Q: The target is a bacterial PIN domain-containing protein.

Target sequence: MKLYLLDANVLITANRDYYSMEMVPVFWEWLLHMAERGHVKMPIETLEEVRDGGGKVKKDALVSWLNRADVYEKLVLEEDAVPEIVAAVMAKGYAPDLDETELEAVGRDPFLIAYAAADRDNRVVVSIEVSAPAKKRANRRVPDACHDNGVSVCNTFTMLRELGFTTAWIKPAA

Starting nanobody sequence: QVQLVESGGGLVQVGGSLRLSCVVSGSISNFKRMGWYRQAPGKRREMVADIFRSGRTFYAGSVKGRFTISRDNAKKTSYLQMNNVKPEDTGVYYCRLLLGKLYWGQGTQVTVSS

The predicted pose of the binder on its target:
Amino acid sequence: MKLYLLDANVLITANRDYYSMEMVPVFWEWLLHMAERGHVKMPIETLEEVRDGGGKVKKDALVSWLNRADVYEKLVLEEDAVPEIVAAVMAKGYAPDLDETELEAVGRDPFLIAYAAADRDNRVVVSIEVSAPAKKRANRRVPDACHDNGVSVCNTFTMLRELGFTTAWIKPAA
Amino acid sequence: QVQLVESGGGLVQVGGSLRLSCVVSGSISNFKRMGWYRQAPGKRREMVADIFRSGRTFYAGSVKGRFTISRDNAKKTSYLQMNNVKPEDTGVYYCRLLLGKLYWGQGTQVTVSS
Repeated sequence: MKLYLLDANVLITANRDYYSMEMVPVFWEWLLHMAERGHVKMPIETLEEVRDGGGKVKKDALVSWLNRADVYEKLVLEEDAVPEIVAAVMAKGYAPDLDETELEAVGRDPFLIAYAAADRDNRVVVSIEVSAPAKKRANRRVPDACHDNGVSVCNTFTMLRELGFTTAWIKPAA
Repeated sequence: QVQLVESGGGLVQVGGSLRLSCVVSGSISNFKRMGWYRQAPGKRREMVADIFRSGRTFYAGSVKGRFTISRDNAKKTSYLQMNNVKPEDTGVYYCRLLLGKLYWGQGTQVTVSS
């Protein structure tokens, strides 16, 4: 079974739009179970995006959940990015000569793709972005940059099907 | 075999500073992340700061800008510099090491008083 690497927006939209922690807590328990088994991880760069995008950290339920020791330790990807792979991802997926403004706009997406590119056969990028192949340079979409780098990509719902999420899921006994 | 010993905890006034240290004992090499966690009475243990082998750091939003984690690989030591402390920083601070599996220290108490 593959390792799914989550973009920040996967958890943000899951909490906001689909499986709010208040209304569907079983999703978050299931996600932690998958993370504990090594099927779902978040690179530190995507954790930074969630932390930074939440406004006041103490009031955001998702940010508070991610700060729990038991959650953080299960979800965080232990690896450092490989700079050469990040550079190759930028060049192939976006452009070989991005300027400072374009680098700011691209943000942390090349790191997410690079973590998957480090083990292409076993890793999948999870993104809510929709492919738009006509976009250029810093405006390239994550699915398109993944394709150009030979990296597997899927959306949240495909990941859930592949990993077998159901609201009837019951945490296995210890 | 592997032990983590925290030190530097104690009483500190609001707005003050405190430096925590965590020394790793035993024959170890190639450890990855070192981190600091905390737990207030009646609350869950929470992540405070993490530092990767590369020196890359990550902080909980509540301490970012006030706390600094560092590591000295030669001394097998992690440091947490706590500046501008607040009452909500009160709790037991635990050192954590990732080396194939997770290792925890026994904790050091930090109490912030006004």

A: Every structure and binding outcome discussed here is a computational prediction, not a measurement.

Q: With residues numbered sequentially along each chain, what does Gly100Asp in the binder's CDR3 do?

A: It is predicted to improve binding, and the mutant becomes the parent sequence, on which further edits are made. Neither glycine nor aspartate touches the target consistently here, so the contacts do not explain the gain.

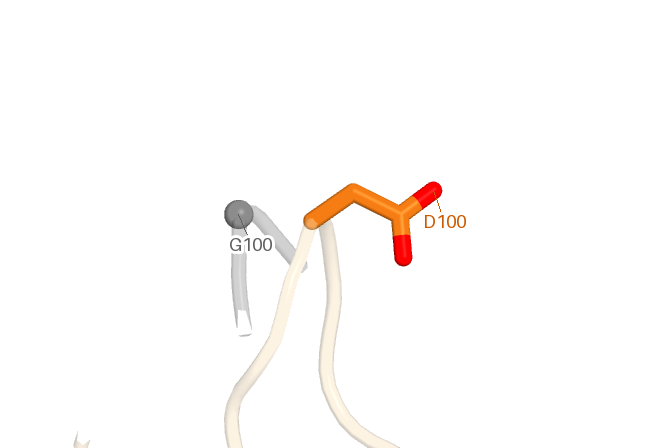
Gly100Asp, with the old side chain gray and the new one orange; target residues, otherwise blue, are too distant to be drawn. Only one of the repeated predictions is pictured each time, with dashes for its possible hydrogen bonds; the description keeps to bonds found in a majority of the models.

Q: What about Arg33Ser in CDR1 with Phe58Leu in CDR2?

A: Computed binding drops sharply. Arg33 forms salt bridges with target Glu73 and Glu78, whereas serine has no lasting contact. Phe58 lies against target Ile44, Leu47, Glu48, Arg51 and Tyr72, all in helices, and the smaller leucine loses Ile44 and Arg51. Hydrogen bonds from binder Tyr37 and Tyr59 also disappear. Either edit could be responsible, and neither is kept.

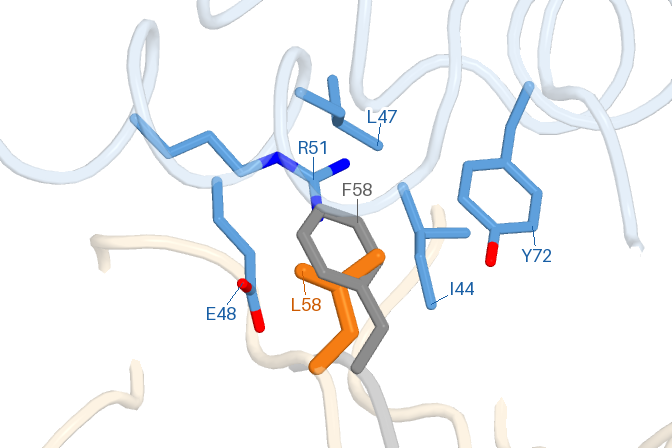
Phe58Leu beside target Ile44, Leu47, Glu48, Arg51 and Tyr72.

Q: How do Phe52Tyr and Phe58Val in CDR2 fare with Leu98Asn in CDR3?

A: This mutant comes out far behind in the prediction. Phe52 spans target Ile44 and the loop from Glu78 to Asp80, but tyrosine retains only Asp80. Valine at 58 reaches only target Ile44, and Asn98 trades packing against target Glu78 for a hydrogen bond. Reduced packing is a plausible cause, though the edits cannot be separated.

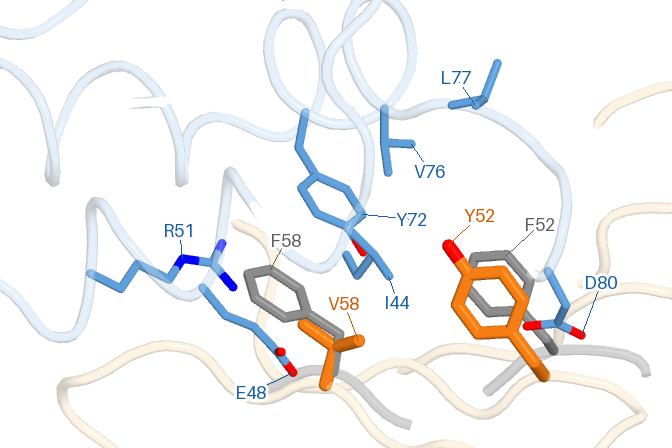
Phe58Val and Phe52Tyr with target residues including Ile44, Tyr72 and Asp80.

Q: And Leu102Ser alone, in CDR3?

A: It is predicted to impair binding, so leucine stays. Leu102 rests against target Glu73, and serine gives up that contact. Even a charged residue like glutamate has a hydrocarbon stem to pack against, and serine is probably too short to cover it.

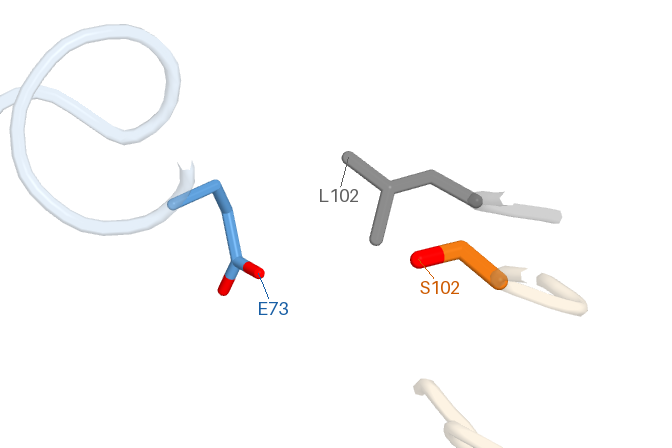
Leu102Ser next to target Glu73.

Q: What happens with Phe58Asp?

A: By the model, the mutant is much less likely to bind. Aspartate makes a salt bridge with target Arg51 and a hydrogen bond with Tyr72, but of the ring's broad packing, only that against Ile44 remains. It also brings a negative charge near target Glu48. The new polar contacts apparently cannot make up for the lost surface and the repulsion.

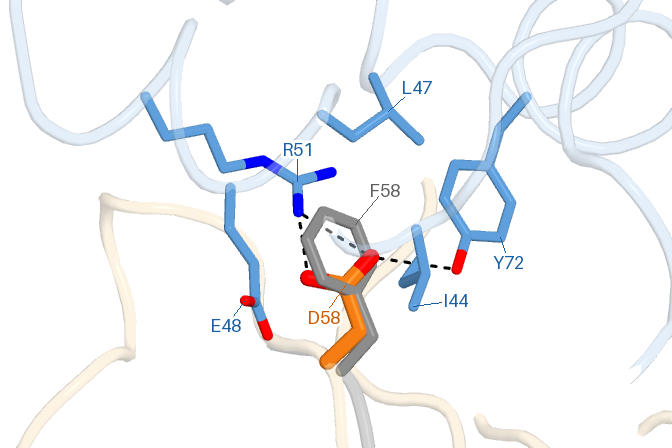
Phe58Asp among target Ile44, Leu47, Glu48, Arg51 and Tyr72.

Q: What comes of Arg33Met together with Arg56Asn in CDR2?

A: The pair is predicted to be severely damaging. In the parent sequence, Arg33 pairs with target Glu73 and Glu78, and Arg56 with target Glu45 and Glu48. Neutral replacements cannot form those salt bridges, which may matter on so acidic a surface. The mutant cannot be placed reliably on the target, so its contacts are unknown.

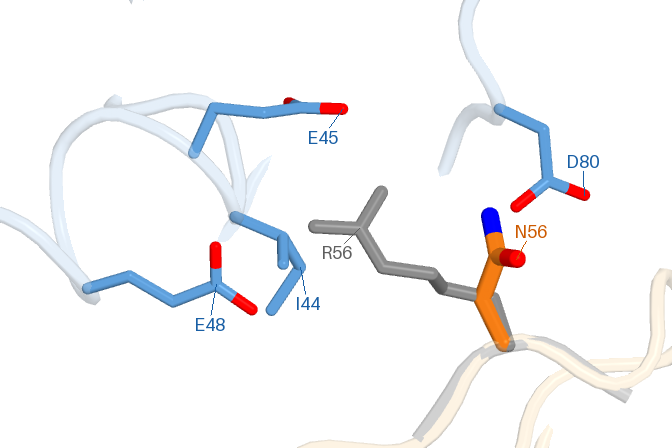
Arg56Asn overlaid on the parent's pose, with target Ile44, Glu45, Glu48 and Asp80.

Q: How about Asn30Gly and Phe31Met, both in CDR1?

A: Computed binding goes up, and both edits join Asp100 in the parent sequence. Neither position has a stable contact with the target before or after. An effect on the loop carrying binder Arg33 is conceivable, but the contacts offer no explanation.

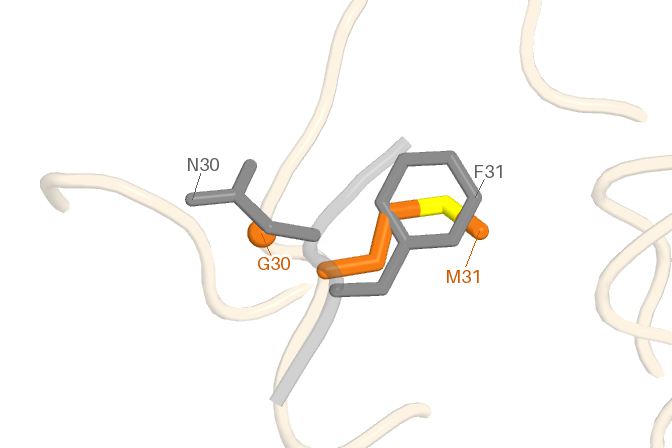
Asn30Gly and Phe31Met, with no target residue near enough to show.

Q: What does Arg56Lys do?

A: It is predicted to impair binding greatly and is not adopted here. Lysine keeps the packing against target Ile44 and the salt bridge to Glu48, but loses the bridge to Glu45. Elsewhere, target Glu73 loses its salt bridge with binder Arg33 and its hydrogen bond with binder Tyr37. The cost may therefore lie partly beyond the edited position.

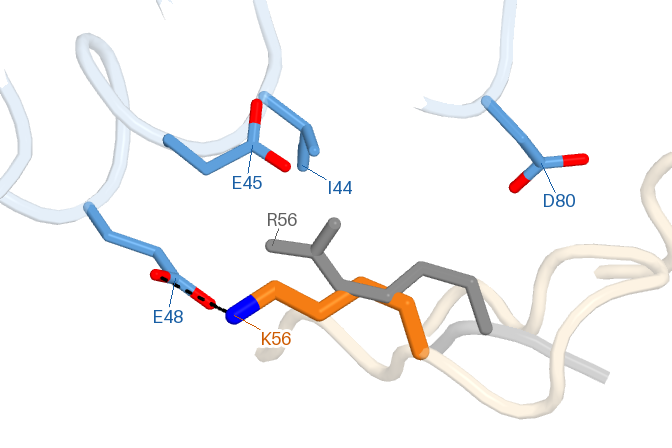
Arg56Lys near target Ile44, Glu45, Glu48 and Asp80.

Q: And the combination of Gly30Asn, Asp100Asn and Leu102Phe?

A: Computed binding falls a long way. Binder positions 30 and 100 still make no persistent contact, and phenylalanine lies against target Glu73 as leucine does. However, Glu73 again loses its bonds to binder Arg33 and Tyr37. The bulkier ring might disturb that cluster, but the mutant also alters positions involved in earlier gains, so the cause is uncertain.

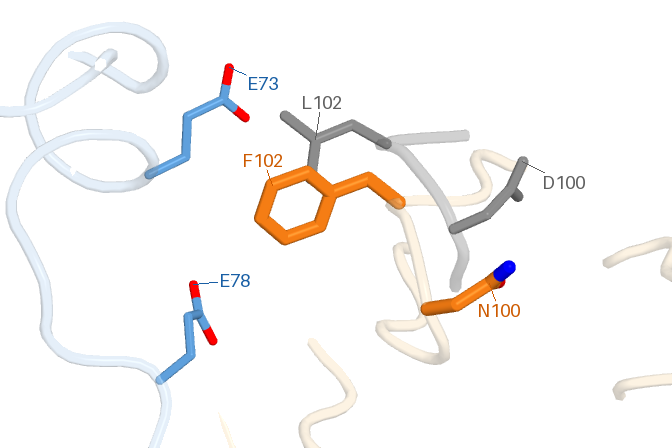
Leu102Phe and Asp100Asn with target Glu73 and Glu78.

Q: What is the result of Phe52Glu, Ser54His and Leu98Tyr?

A: They come out far behind in the prediction. Glu52 gives up the ring's packing on target Ile44 and Glu78 and sits near the like charges of Glu45 and Asp80. In CDR2, Ser54's hydrogen bond to target Asp80 gives way to a histidine that only grazes Ala81. Tyr98 still lies against target Glu78. The binder shifts and its Arg33 loses both salt bridges, with charge repulsion one possible contributor.

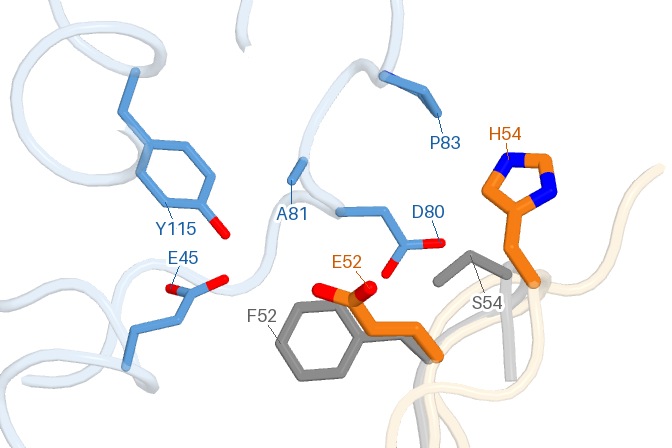
Phe52Glu and Ser54His, with the parent overlaid on the mutant's pose, near target Glu45, Asp80 and Ala81.

Q: How does Leu102Met compare?

A: It is predicted to be tolerated, with binding about unchanged, and the parent sequence keeps leucine. Methionine preserves the packing against target Glu73. Taken with the serine result, this suggests that a medium-sized hydrophobic side chain is enough here.

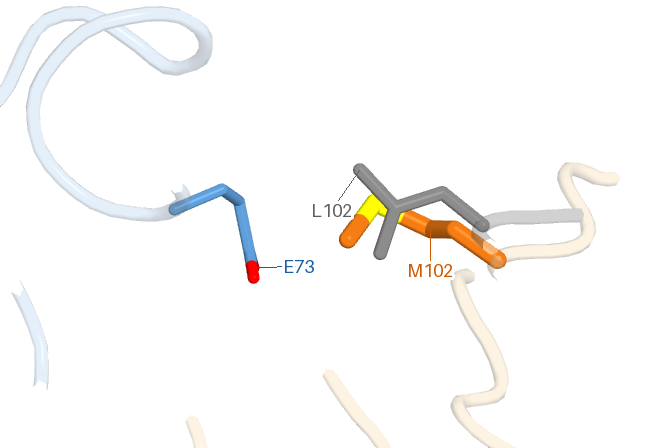
Leu102Met alongside target Glu73.

Q: What about Tyr59Ile in CDR2 with Arg96Tyr in CDR3?

A: This mutant is far less likely to bind, by the model, and has no dependable placement. In the parent sequence, Tyr59 hydrogen-bonds to target Arg51 through its backbone, which isoleucine could in principle also do. Arg96 forms a salt bridge with target Glu73, which tyrosine cannot. That makes Arg96Tyr the likelier cause, though only by inference.

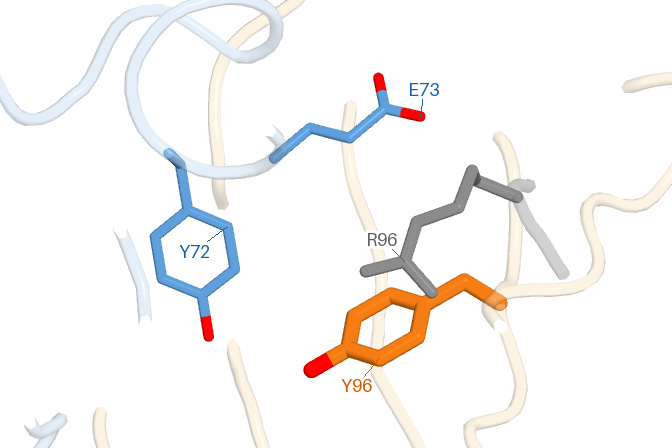
Arg96Tyr with target Tyr72 and Glu73.

Q: And Arg33Glu with Arg96Ile?

A: Together they are predicted to be very damaging. Both arginines normally pair with target Glu73, and Arg33 also reaches Glu78. The edits remove those positive charges and add a negative one, which would presumably repel this patch. The predicted complex is too uncertain to assign new contacts.

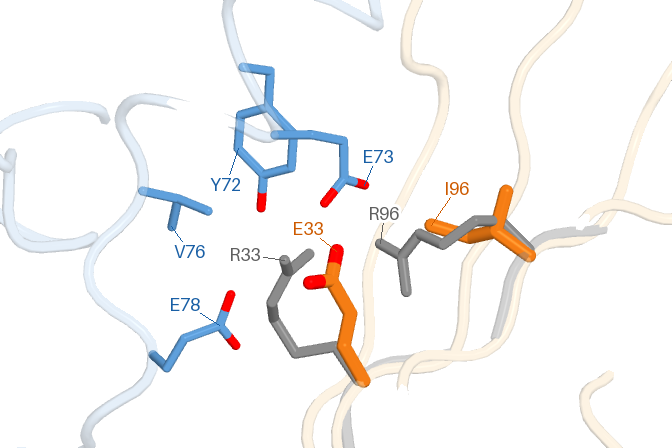
Arg33Glu and Arg96Ile overlaid on the parent's pose, with target Tyr72, Glu73, Val76 and Glu78.

Q: What does Phe52His do by itself?

A: Computed binding goes down steeply. Phenylalanine lies across target Ile44 and Glu78, while the histidine mutant finds no well-defined position on the target. Histidine is aromatic but smaller and more polar, so a ring alone seems insufficient.

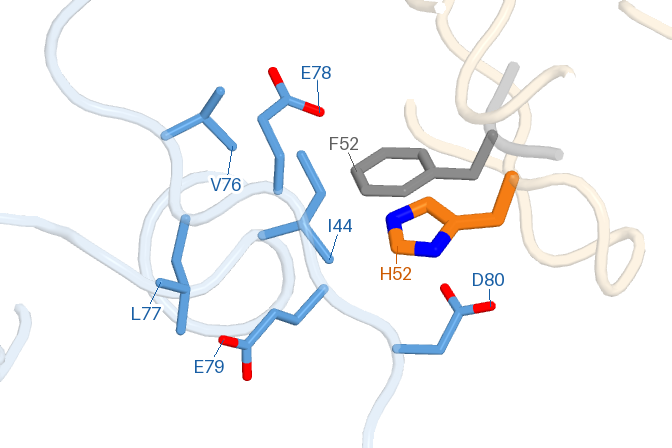
Phe52His beside target Ile44 and residues Val76 to Asp80.

Q: And Phe52Ile?

A: It too is predicted to impair binding severely. No trustworthy arrangement emerges to show what replaces the contacts with target Ile44 and Glu78. Isoleucine is hydrophobic but branched, which suggests that the site depends on phenylalanine's flat shape and reach as well as its nonpolar character.

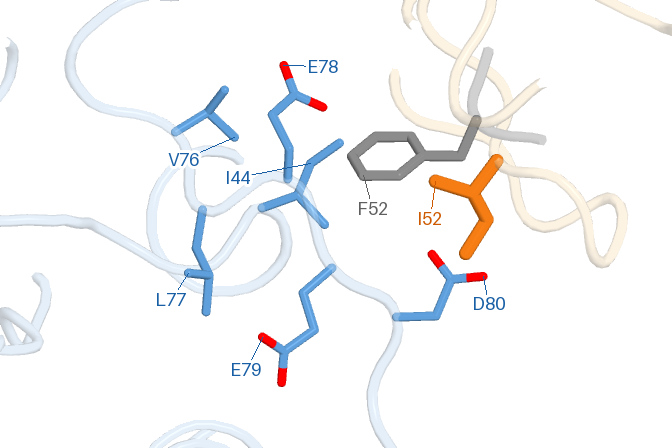
Phe52Ile with target Ile44 and the stretch from Val76 to Asp80.

Q: How does a mutant with Phe58Trp, Leu98Tyr and Leu102Asp fare?

A: It comes out behind in the prediction. Tryptophan covers much the same target patch as phenylalanine, losing Glu48 and adding Leu66. Tyr98 maintains packing against target Glu78, but Asp102 loses contact with target Glu73, whose charge it shares. The binder moves, and its Arg33 and Tyr37 lose their bonds to Glu73. Either the larger ring or the added charge might drive that movement.

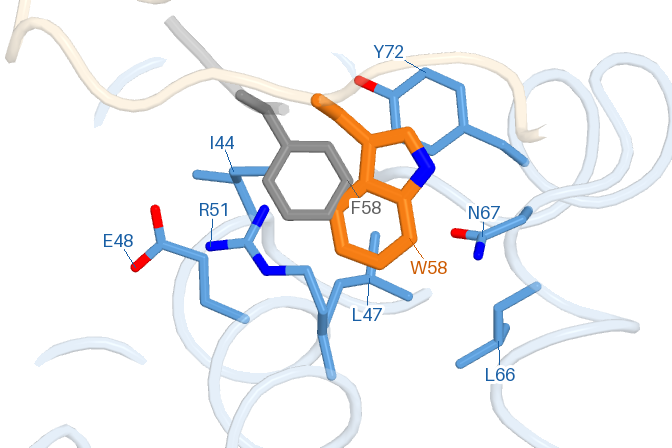
Phe58Trp among target residues including Ile44, Leu47, Arg51, Leu66 and Tyr72.

Q: What happens with Phe52Val?

A: The model makes this mutant much less likely to bind. Valine touches target Asp80 in place of Ile44 and Glu78. The binder settles differently, and its Arg33 and Tyr37 no longer bond to target Glu73. A small branched side chain probably cannot fill the space that the ring occupies.

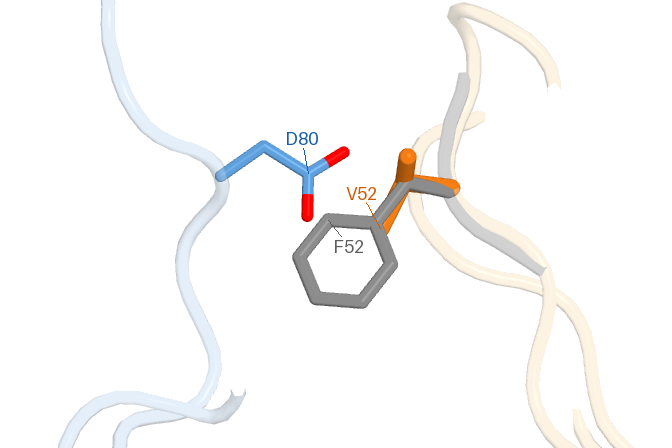
Phe52Val near target Asp80, with the parent overlaid on the mutant's pose.

Q: What about Ser29Phe in CDR1, combined with Arg56Lys and Leu98Ser?

A: The combination is predicted to be advantageous and becomes the parent sequence. Position 29 has no regular target contact in either form. Lys56 again keeps target Ile44 and Glu48 while losing Glu45, and Ser98 replaces packing on target Glu78 with a hydrogen bond, a natural pairing of hydroxyl and carboxylate. Binder Lys32 now rests against Glu78 too, and binder Phe52 extends to target Glu79 and Asp80.

Arg56Lys alone is strongly damaging in the prediction, but here the bonds from binder Arg33 and Tyr37 to target Glu73 survive. The accompanying edits seem to compensate, though neither can be credited individually.

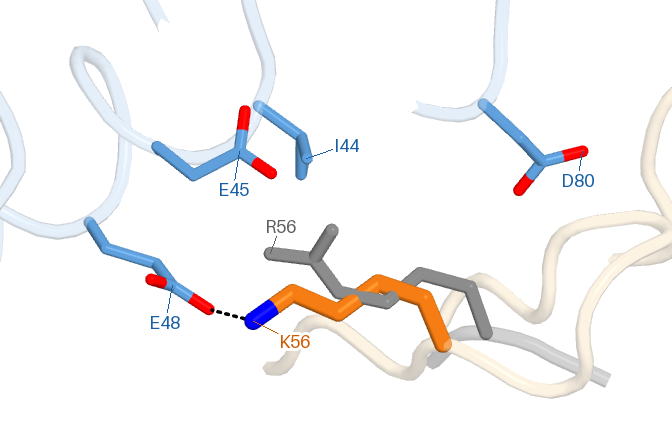
Arg56Lys with target Ile44, Glu45, Glu48 and Asp80.

Q: Which sequence is best overall?

A: That latest mutant, which is predicted to bind far better than the starting nanobody. It carries Ser29Phe, Asn30Gly, Phe31Met, Arg56Lys, Leu98Ser and Gly100Asp.

Final sequence: QVQLVESGGGLVQVGGSLRLSCVVSGSIFGMKRMGWYRQAPGKRREMVADIFRSGKTFYAGSVKGRFTISRDNAKKTSYLQMNNVKPEDTGVYYCRLSLDKLYWGQGTQVTVSS

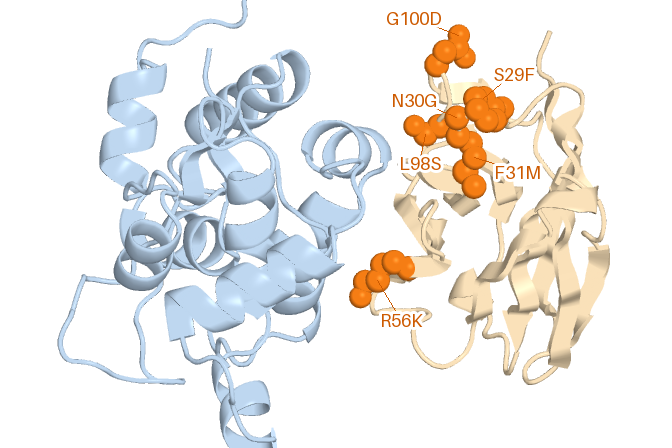
The whole final complex, with the target pale blue, the binder pale orange and side chains that differ from the start as orange spheres.

Q: So what does this target want from a binder?

A: The predictions favor aromatic packing flanked by positive charge. They prefer phenylalanine at binder position 52, between target Ile44 and the Glu78 loop, where histidine, isoleucine and valine each do much worse. They also prefer it at 58, against the helical patch around target Leu47 and Tyr72, although only aspartate is examined alone there.

The favored designs hold target Glu73 with binder Arg33, Arg96 and framework Tyr37, with leucine or methionine at 102 alongside. Many poorer mutants disrupt this cluster, even through edits elsewhere, though the evidence for both arginines comes from combined edits. These designs also keep Ser54 bonded to target Asp80 and a positive residue at 56 facing target Glu48. Lysine serves there only in the mutant that also has Phe29 and Ser98.

The predictions argue against shrinking the rings at 52 and 58, removing the arginines around target Glu73, or adding acidic side chains beside the target's own. Binder positions 29 to 31 and 100 appear to leave room for change, since every predicted gain includes an edit there, for reasons their contacts do not reveal.